# Mutations in a nanobody designed against citrate lyase subunit gamma

The target was citrate lyase subunit gamma, with the sequence: MIEAGTHEKGDVFVSIEEGKREVIVKSKLERLYGDAIRETVEEVTRGIEAKIVVEDLGALDWVLRARLEAAIRKYGGEKI

The starting nanobody, numbered sequentially along its chain, was: QVQLVESGGGSAQPGGSLRLSCAVSGSITNVIYRGWFRQAPGKQRELVARIKVHGGGKNYADSVKGRFTISRDNGWNTVYLQSNSLKPEDSAVYYCNVLALRSTGFGPDNYWGQGTQVTVSS

Computed backbone of the complex, before any changes:
């Protein structure tokens, strides 16, 4: 399991596990921001066959994107 | 500049075999998958097979499982698709693909070869 970010206020915690693609977004602000968060996760992780869990504690869009990128970088391979 | 160069395409009889090769010239960092896609006339491009660079996990389209095998050389310079028990429905242009994190912006992007035609006679 690959992880990035924290569970601190204003951050987001991202985990990636190899397997069939499944995107799970957990946010206490789901009603207000859930669709937007889910859209960003789908965009940034497009093409990755994995279970992706995002636990949002109020992260700005750029923080979310940065944490996703960090998780993907750890998940991916070396340069070829 | 990065280039993906396919080879090994051509014509086959039903039940025959072809071995496709894809060489990468240049350097790509943060590669997630190396793979093969195909596109028949009037259809959308579809995944055939991919291999995860880190860990080596492989995935195949249901339509090719048991017949096609993706592999690579030790240095990841070349990725292969061994295509056995070919059927007319396998006829398509086959594209080599790399999914890697883009150098600017967020998330991965695709690198594509020019394609190689595979034709299986009916």

All structures and binding effects described here were computed rather than measured, and experiments might show otherwise.

## Pro108 to Lys

Mutating Pro108 to Lys in CDR3 was predicted to weaken binding greatly relative to the starting design, which served as the reference. The proline had rested against target Ile48, whereas the lysine variant could not be placed reliably on the target. A long, charged side chain probably suited this nonpolar contact poorly.

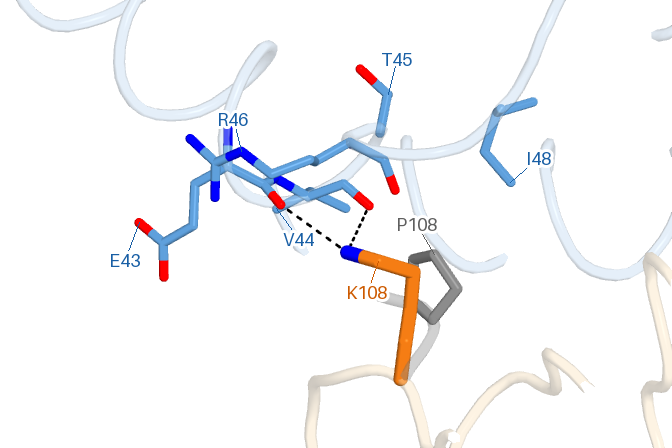
Pro108 to Lys near target Val44, Arg46 and Ile48, with the old side chain gray, the new one orange and target residues blue. Throughout, dashed lines are the polar contacts of just the one model drawn; the discussion ignores those that don't recur across predictions.

## Pro108 to Thr

With Pro108 to Thr, predicted affinity was essentially unchanged, and the reference was retained. Threonine preserved the contact with target Ile48 and added a hydrogen bond to the backbone of target Arg46, but binder Gly107 lost its backbone hydrogen bond to target Glu69. The gain and the loss may have offset each other.

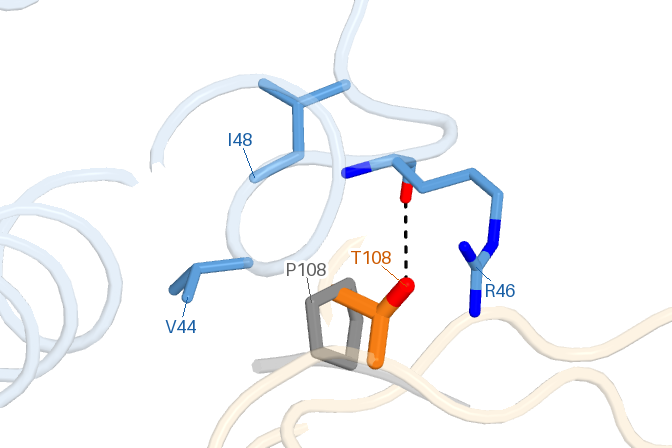
Pro108 to Thr beside target Val44, Arg46 and Ile48.

## Val31 to Ala

The CDR1 mutation Val31 to Ala performed on a par with the reference in silico and was not adopted. Both residues touched target Ile80, while the main-chain hydrogen bond shifted from target Gly77 to Glu78. Such backbone pairing needs no particular side chain, which may explain the tolerance.

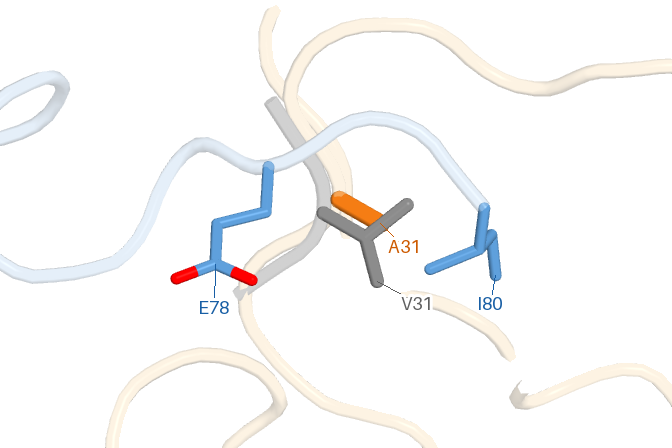
Val31 to Ala with target Glu78 and Ile80.

## Ile32 to Met

Predicted affinity decreased when Ile32 in CDR1 was mutated to Met. Isoleucine had nestled among target Ile48, Ile72 and Tyr75, and no dependable arrangement emerged for methionine. As both are hydrophobic, the branched, less flexible shape of isoleucine may have been what suited this patch.

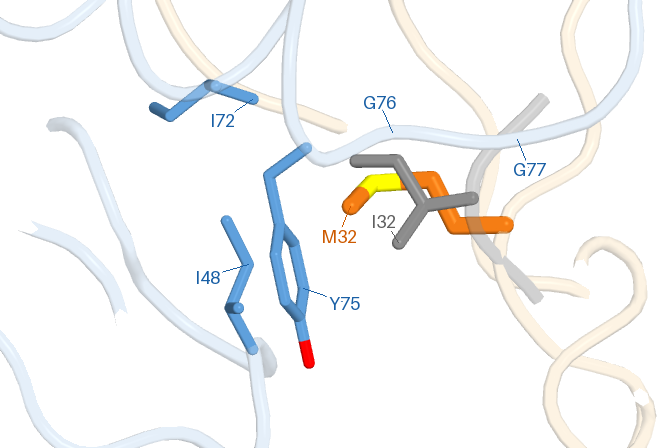
Ile32 to Met among target Ile48, Ile72 and Tyr75.

## Leu99 to Arg

The modelled interface deteriorated sharply with Leu99 to Arg in CDR3. Leucine had covered Gly47 in a target loop, but the arginine design had no well-defined binding mode. Glycine exposes the backbone to close packing, for which a nonpolar partner was plausibly better than a charged one.

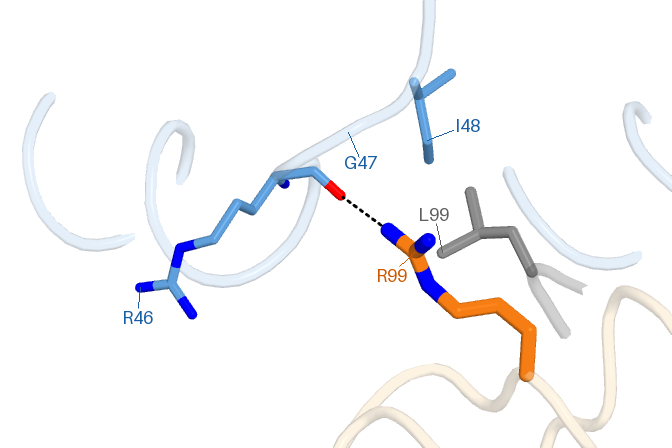
Leu99 to Arg beside target Arg46, Gly47 and Ile48.

## Pro108 to Trp

The design carrying Pro108 to Trp underperformed the reference in silico by a wide margin. Its placement was too uncertain to show what replaced the proline's contact with target Ile48. Taken with the lysine and threonine designs, this suggested room for only a compact residue.

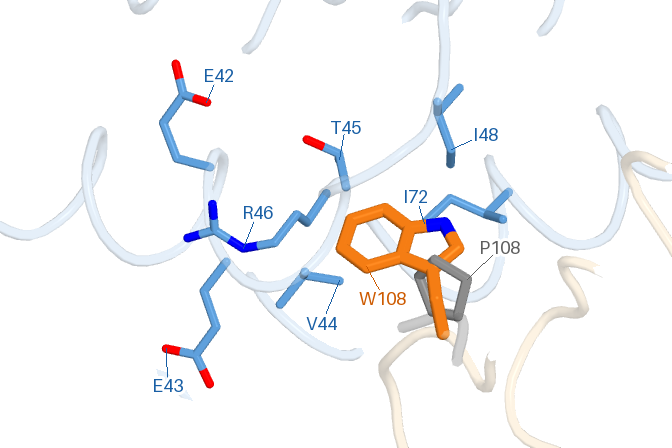
Pro108 to Trp, overlaid on the earlier design's pose, near target Val44, Arg46 and Ile48.

## Gly107 to Ile

Gly107 to Ile, in CDR3, was predicted to impair binding severely. The glycine backbone had hydrogen-bonded to target Glu69, and the mutant yielded no trustworthy complex. A bulky, branched residue may have crowded the loop or restricted conformations that glycine allowed.

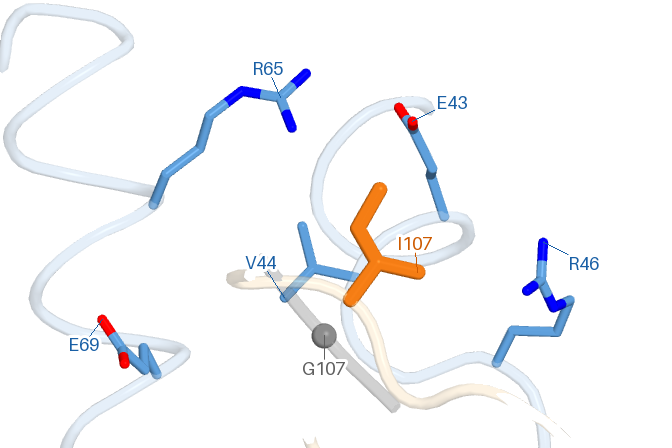
Gly107 to Ile with target Val44, Arg65 and Glu69.

## Leu101 to Ile

Changing Leu101 to Ile in CDR3 decreased predicted affinity. Leucine had lain along a target helix, against Glu69, Ile72 and Arg73; the contacts of isoleucine could not be established. Since the two are isomers, branching closer to the backbone presumably fitted this surface less well.

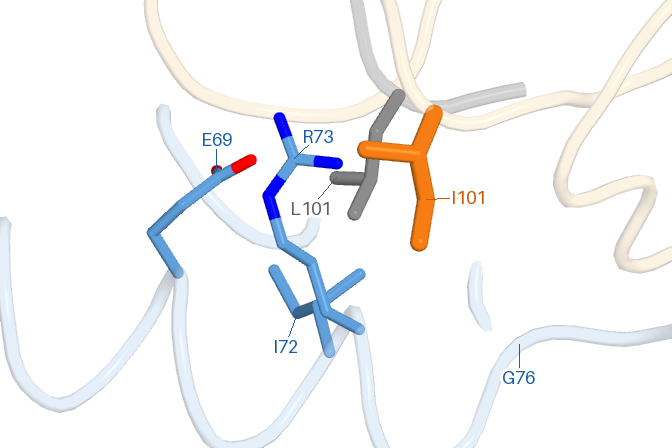
Leu101 to Ile alongside target Glu69, Ile72 and Arg73.

## Leu99 to Phe

The modelled interface improved with Leu99 to Phe, and this design became the reference. Where leucine had reached only target Gly47, phenylalanine also contacted Ile48. Its broad ring probably covered more of the target loop without the charge that arginine had introduced.

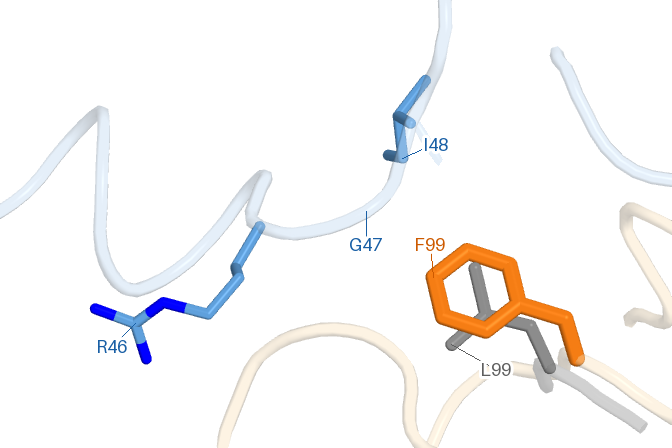
Leu99 to Phe beside target Arg46, Gly47 and Ile48.

## Lys52 to Tyr

On the Phe99 reference, Lys52 to Tyr in CDR2 was predicted to weaken binding markedly. Lysine had lain against target Glu18 and Tyr75, forming a salt bridge with the former and a hydrogen bond to the backbone of the latter. The tyrosine design could not be positioned with confidence, perhaps because a rigid, neutral ring could not reproduce the reach and charge of lysine.

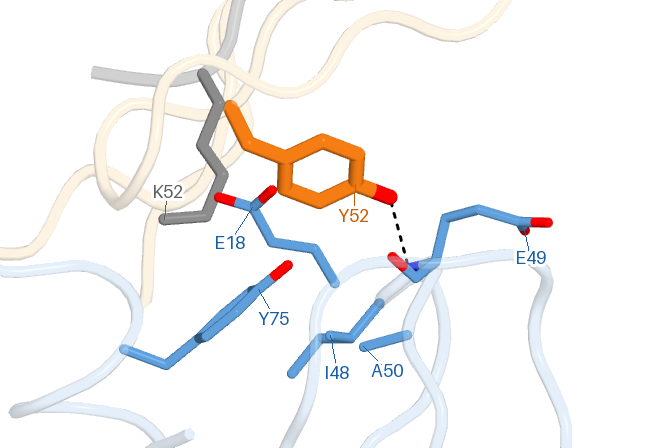
Lys52 to Tyr near target Glu18, Glu49 and Tyr75.

## His54 to Asn

His54 to Asn, also in CDR2, increased predicted affinity and joined Phe99 in the reference. Histidine had only grazed the target around Glu18 and Lys74 through Gly77. Asparagine settled against target Gly76 and hydrogen-bonded to the backbone of Lys74, Tyr75 and Gly76. Its small amide appeared well suited to the peptide groups exposed where this target helix ended.

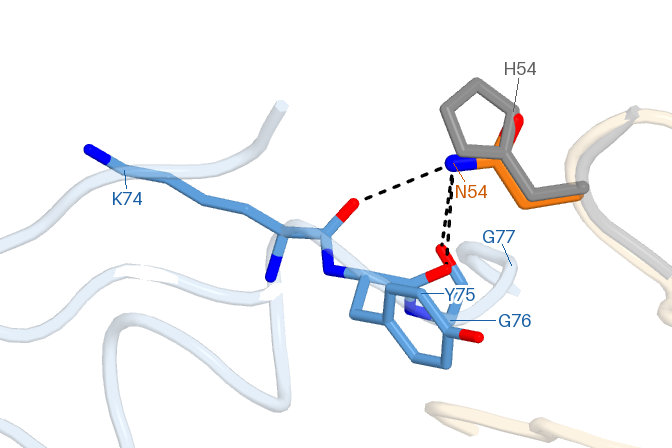
His54 to Asn with target Lys74, Tyr75, Gly76 and Gly77.

## Gly107 to Pro

Mutating Gly107 to Pro was predicted to impair binding. Proline gained a contact with target Arg46 but, lacking an amide hydrogen, could not donate a backbone hydrogen bond, and the one to target Glu69 disappeared. Binder Leu101 also lost contact with target Glu69, as did binder Phe106 with target Arg65, suggesting that the stiffer loop had shifted.

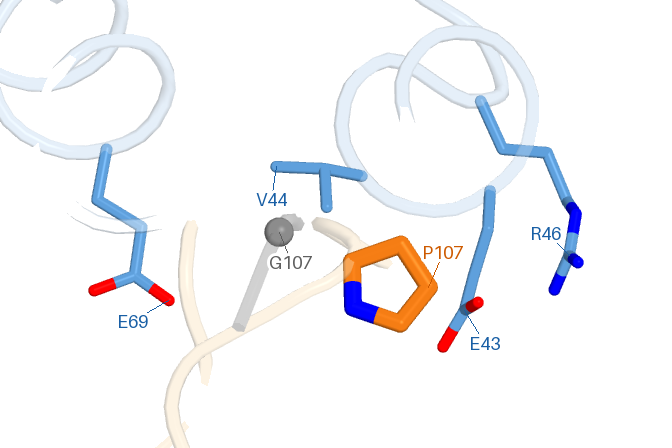
Gly107 to Pro near target Val44, Arg46 and Glu69.

## Gly57 to Ser

Gly57 to Ser in CDR2 was predicted to strengthen binding and was carried forward with Asn54 and Phe99. Glycine had scarcely reached Glu18, on a target strand, whereas serine formed a hydrogen bond to it. The small hydroxyl probably gave the carboxylate a partner while adding little bulk.

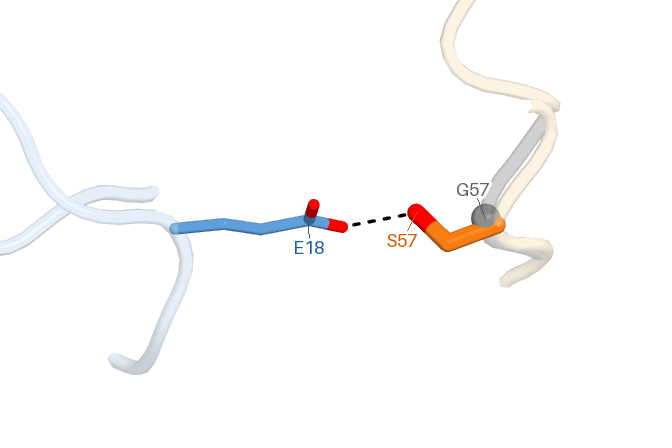
Gly57 to Ser beside target Glu18.

## Phe99 to Tyr

Predicted affinity decreased steeply with Phe99 to Tyr. Tyrosine kept the contacts with target Gly47 and Ile48, and additionally touched Arg46 and hydrogen-bonded to its backbone. However, binder Phe106 parted from target Val44, and binder Pro108 from target Ile48. Accommodating the hydroxyl may have displaced neighbouring parts of CDR3, costing more than the new bond provided.

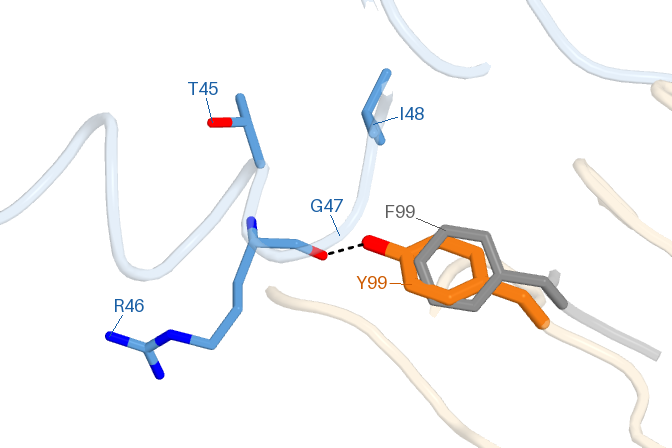
Phe99 to Tyr with target Arg46, Gly47 and Ile48.

## Gly107 to Pro in the Ser57 background

Introduced into the reference that now contained Ser57, Gly107 to Pro again underperformed in silico. Here glycine had merely brushed target Val44, while proline lay against both Val44 and Arg46. Yet binder Ile32 lost target Ile72, and binder Phe99 and Pro108 both lost target Ile48. Because this reference already lacked the glycine's hydrogen bond to target Glu69, small size and flexibility seemed the likelier reasons to keep glycine.

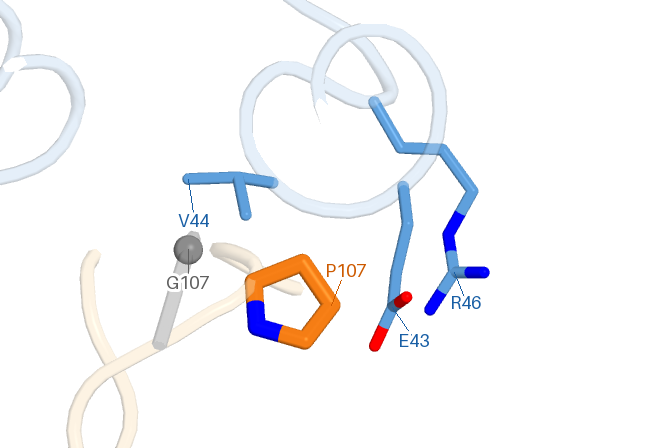
Gly107 to Pro near target Glu43, Val44 and Arg46.

## Thr104 to Lys

Thr104 to Lys in CDR3 made no appreciable difference to predicted binding and was not kept. Neither residue engaged the target consistently, so the added charge probably had little to act on.

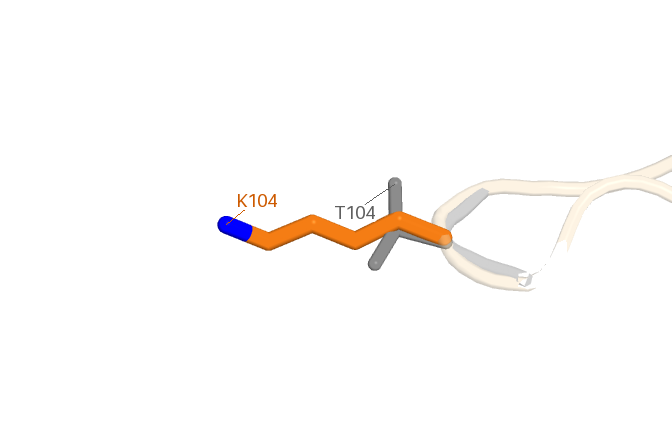
Thr104 to Lys, with no target residue near enough to be drawn.

## Val98 to Leu

With Val98 to Leu in CDR3, the design roughly matched the reference in silico and did not replace it. Valine had touched target Ile80, whereas leucine made no persistent target contact. That contact may have been dispensable because binder Val31, Arg34 and Trp76 also lay against target Ile80 in the reference.

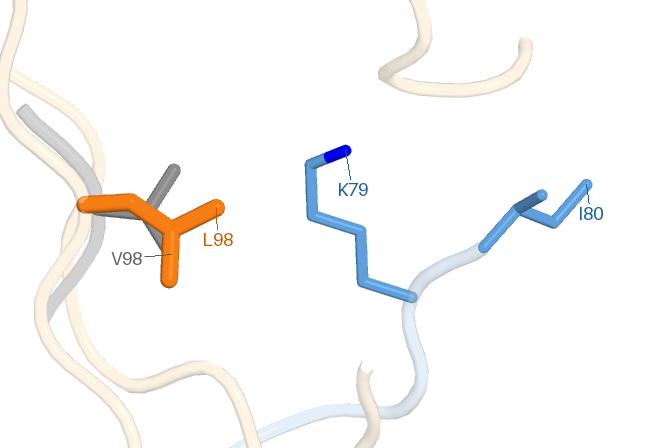
Val98 to Leu near target Lys79 and Ile80.

## Tyr33 to Met

The modelled interface deteriorated greatly when Tyr33 in CDR1 was mutated to Met. Tyrosine had hydrogen-bonded to the backbone of target Glu49, and how the methionine design would sit remained unresolved. Loss of the hydroxyl, the aromatic ring or both could have been responsible.

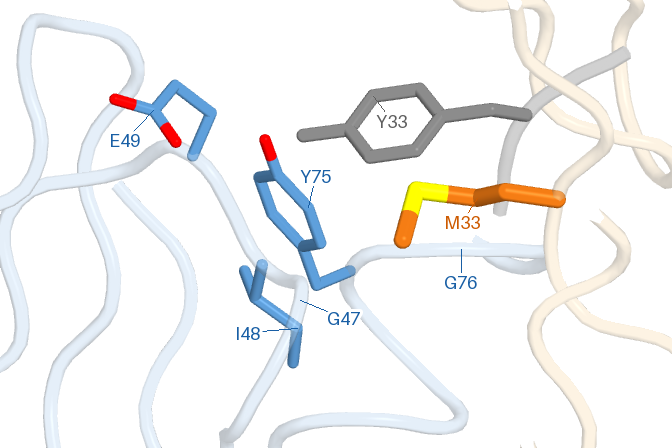
Tyr33 to Met with target Ile48, Glu49 and Tyr75.

## The design combining His54 to Asn, Gly57 to Ser and Leu99 to Phe

The best design carried these three mutations and far outperformed the starting nanobody in silico, although its interface was predicted with only moderate confidence.

Its sequence was: QVQLVESGGGSAQPGGSLRLSCAVSGSITNVIYRGWFRQAPGKQRELVARIKVNGGSKNYADSVKGRFTISRDNGWNTVYLQSNSLKPEDSAVYYCNVFALRSTGFGPDNYWGQGTQVTVSS

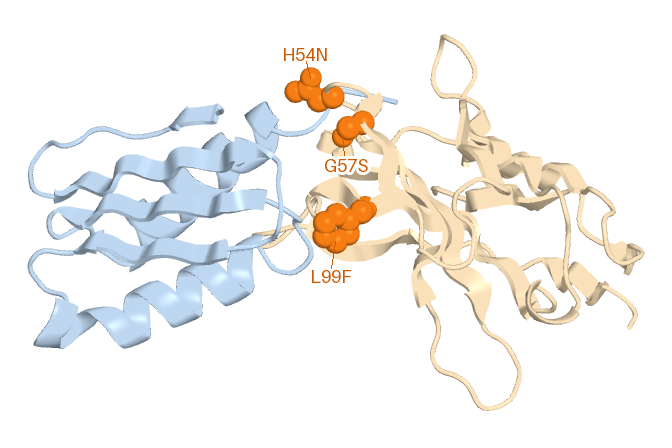
The final complex, with the target pale blue, the binder pale orange and side chains differing from the start as orange spheres.

## What the predictions favored

The predictions favored closely fitting nonpolar residues over the target's Gly47 and Ile48 loop and the helix bearing Ile72. In the binder, these were branched Ile32, aromatic Phe99, Leu101 and a compact residue at position 108, accompanied by Phe106, which was never mutated. CDR1 also paired its backbone with the target's tail, where the binder's side chains at positions 31 and 98 tolerated modest changes.

Polar groups were favored at specific binder positions: Tyr33 for the backbone of target Glu49, positively charged Lys52 and the Ser57 hydroxyl near target Glu18, and the Asn54 amide at the end of the target helix.

The predictions argued against large residues at binder position 108, charged or hydroxyl-bearing ones at 99, and replacement of Gly107, Lys52 or Tyr33. Even conservative changes of shape at 32 and 101 were disfavored, as were new contacts that came at the expense of the surrounding hydrophobic packing.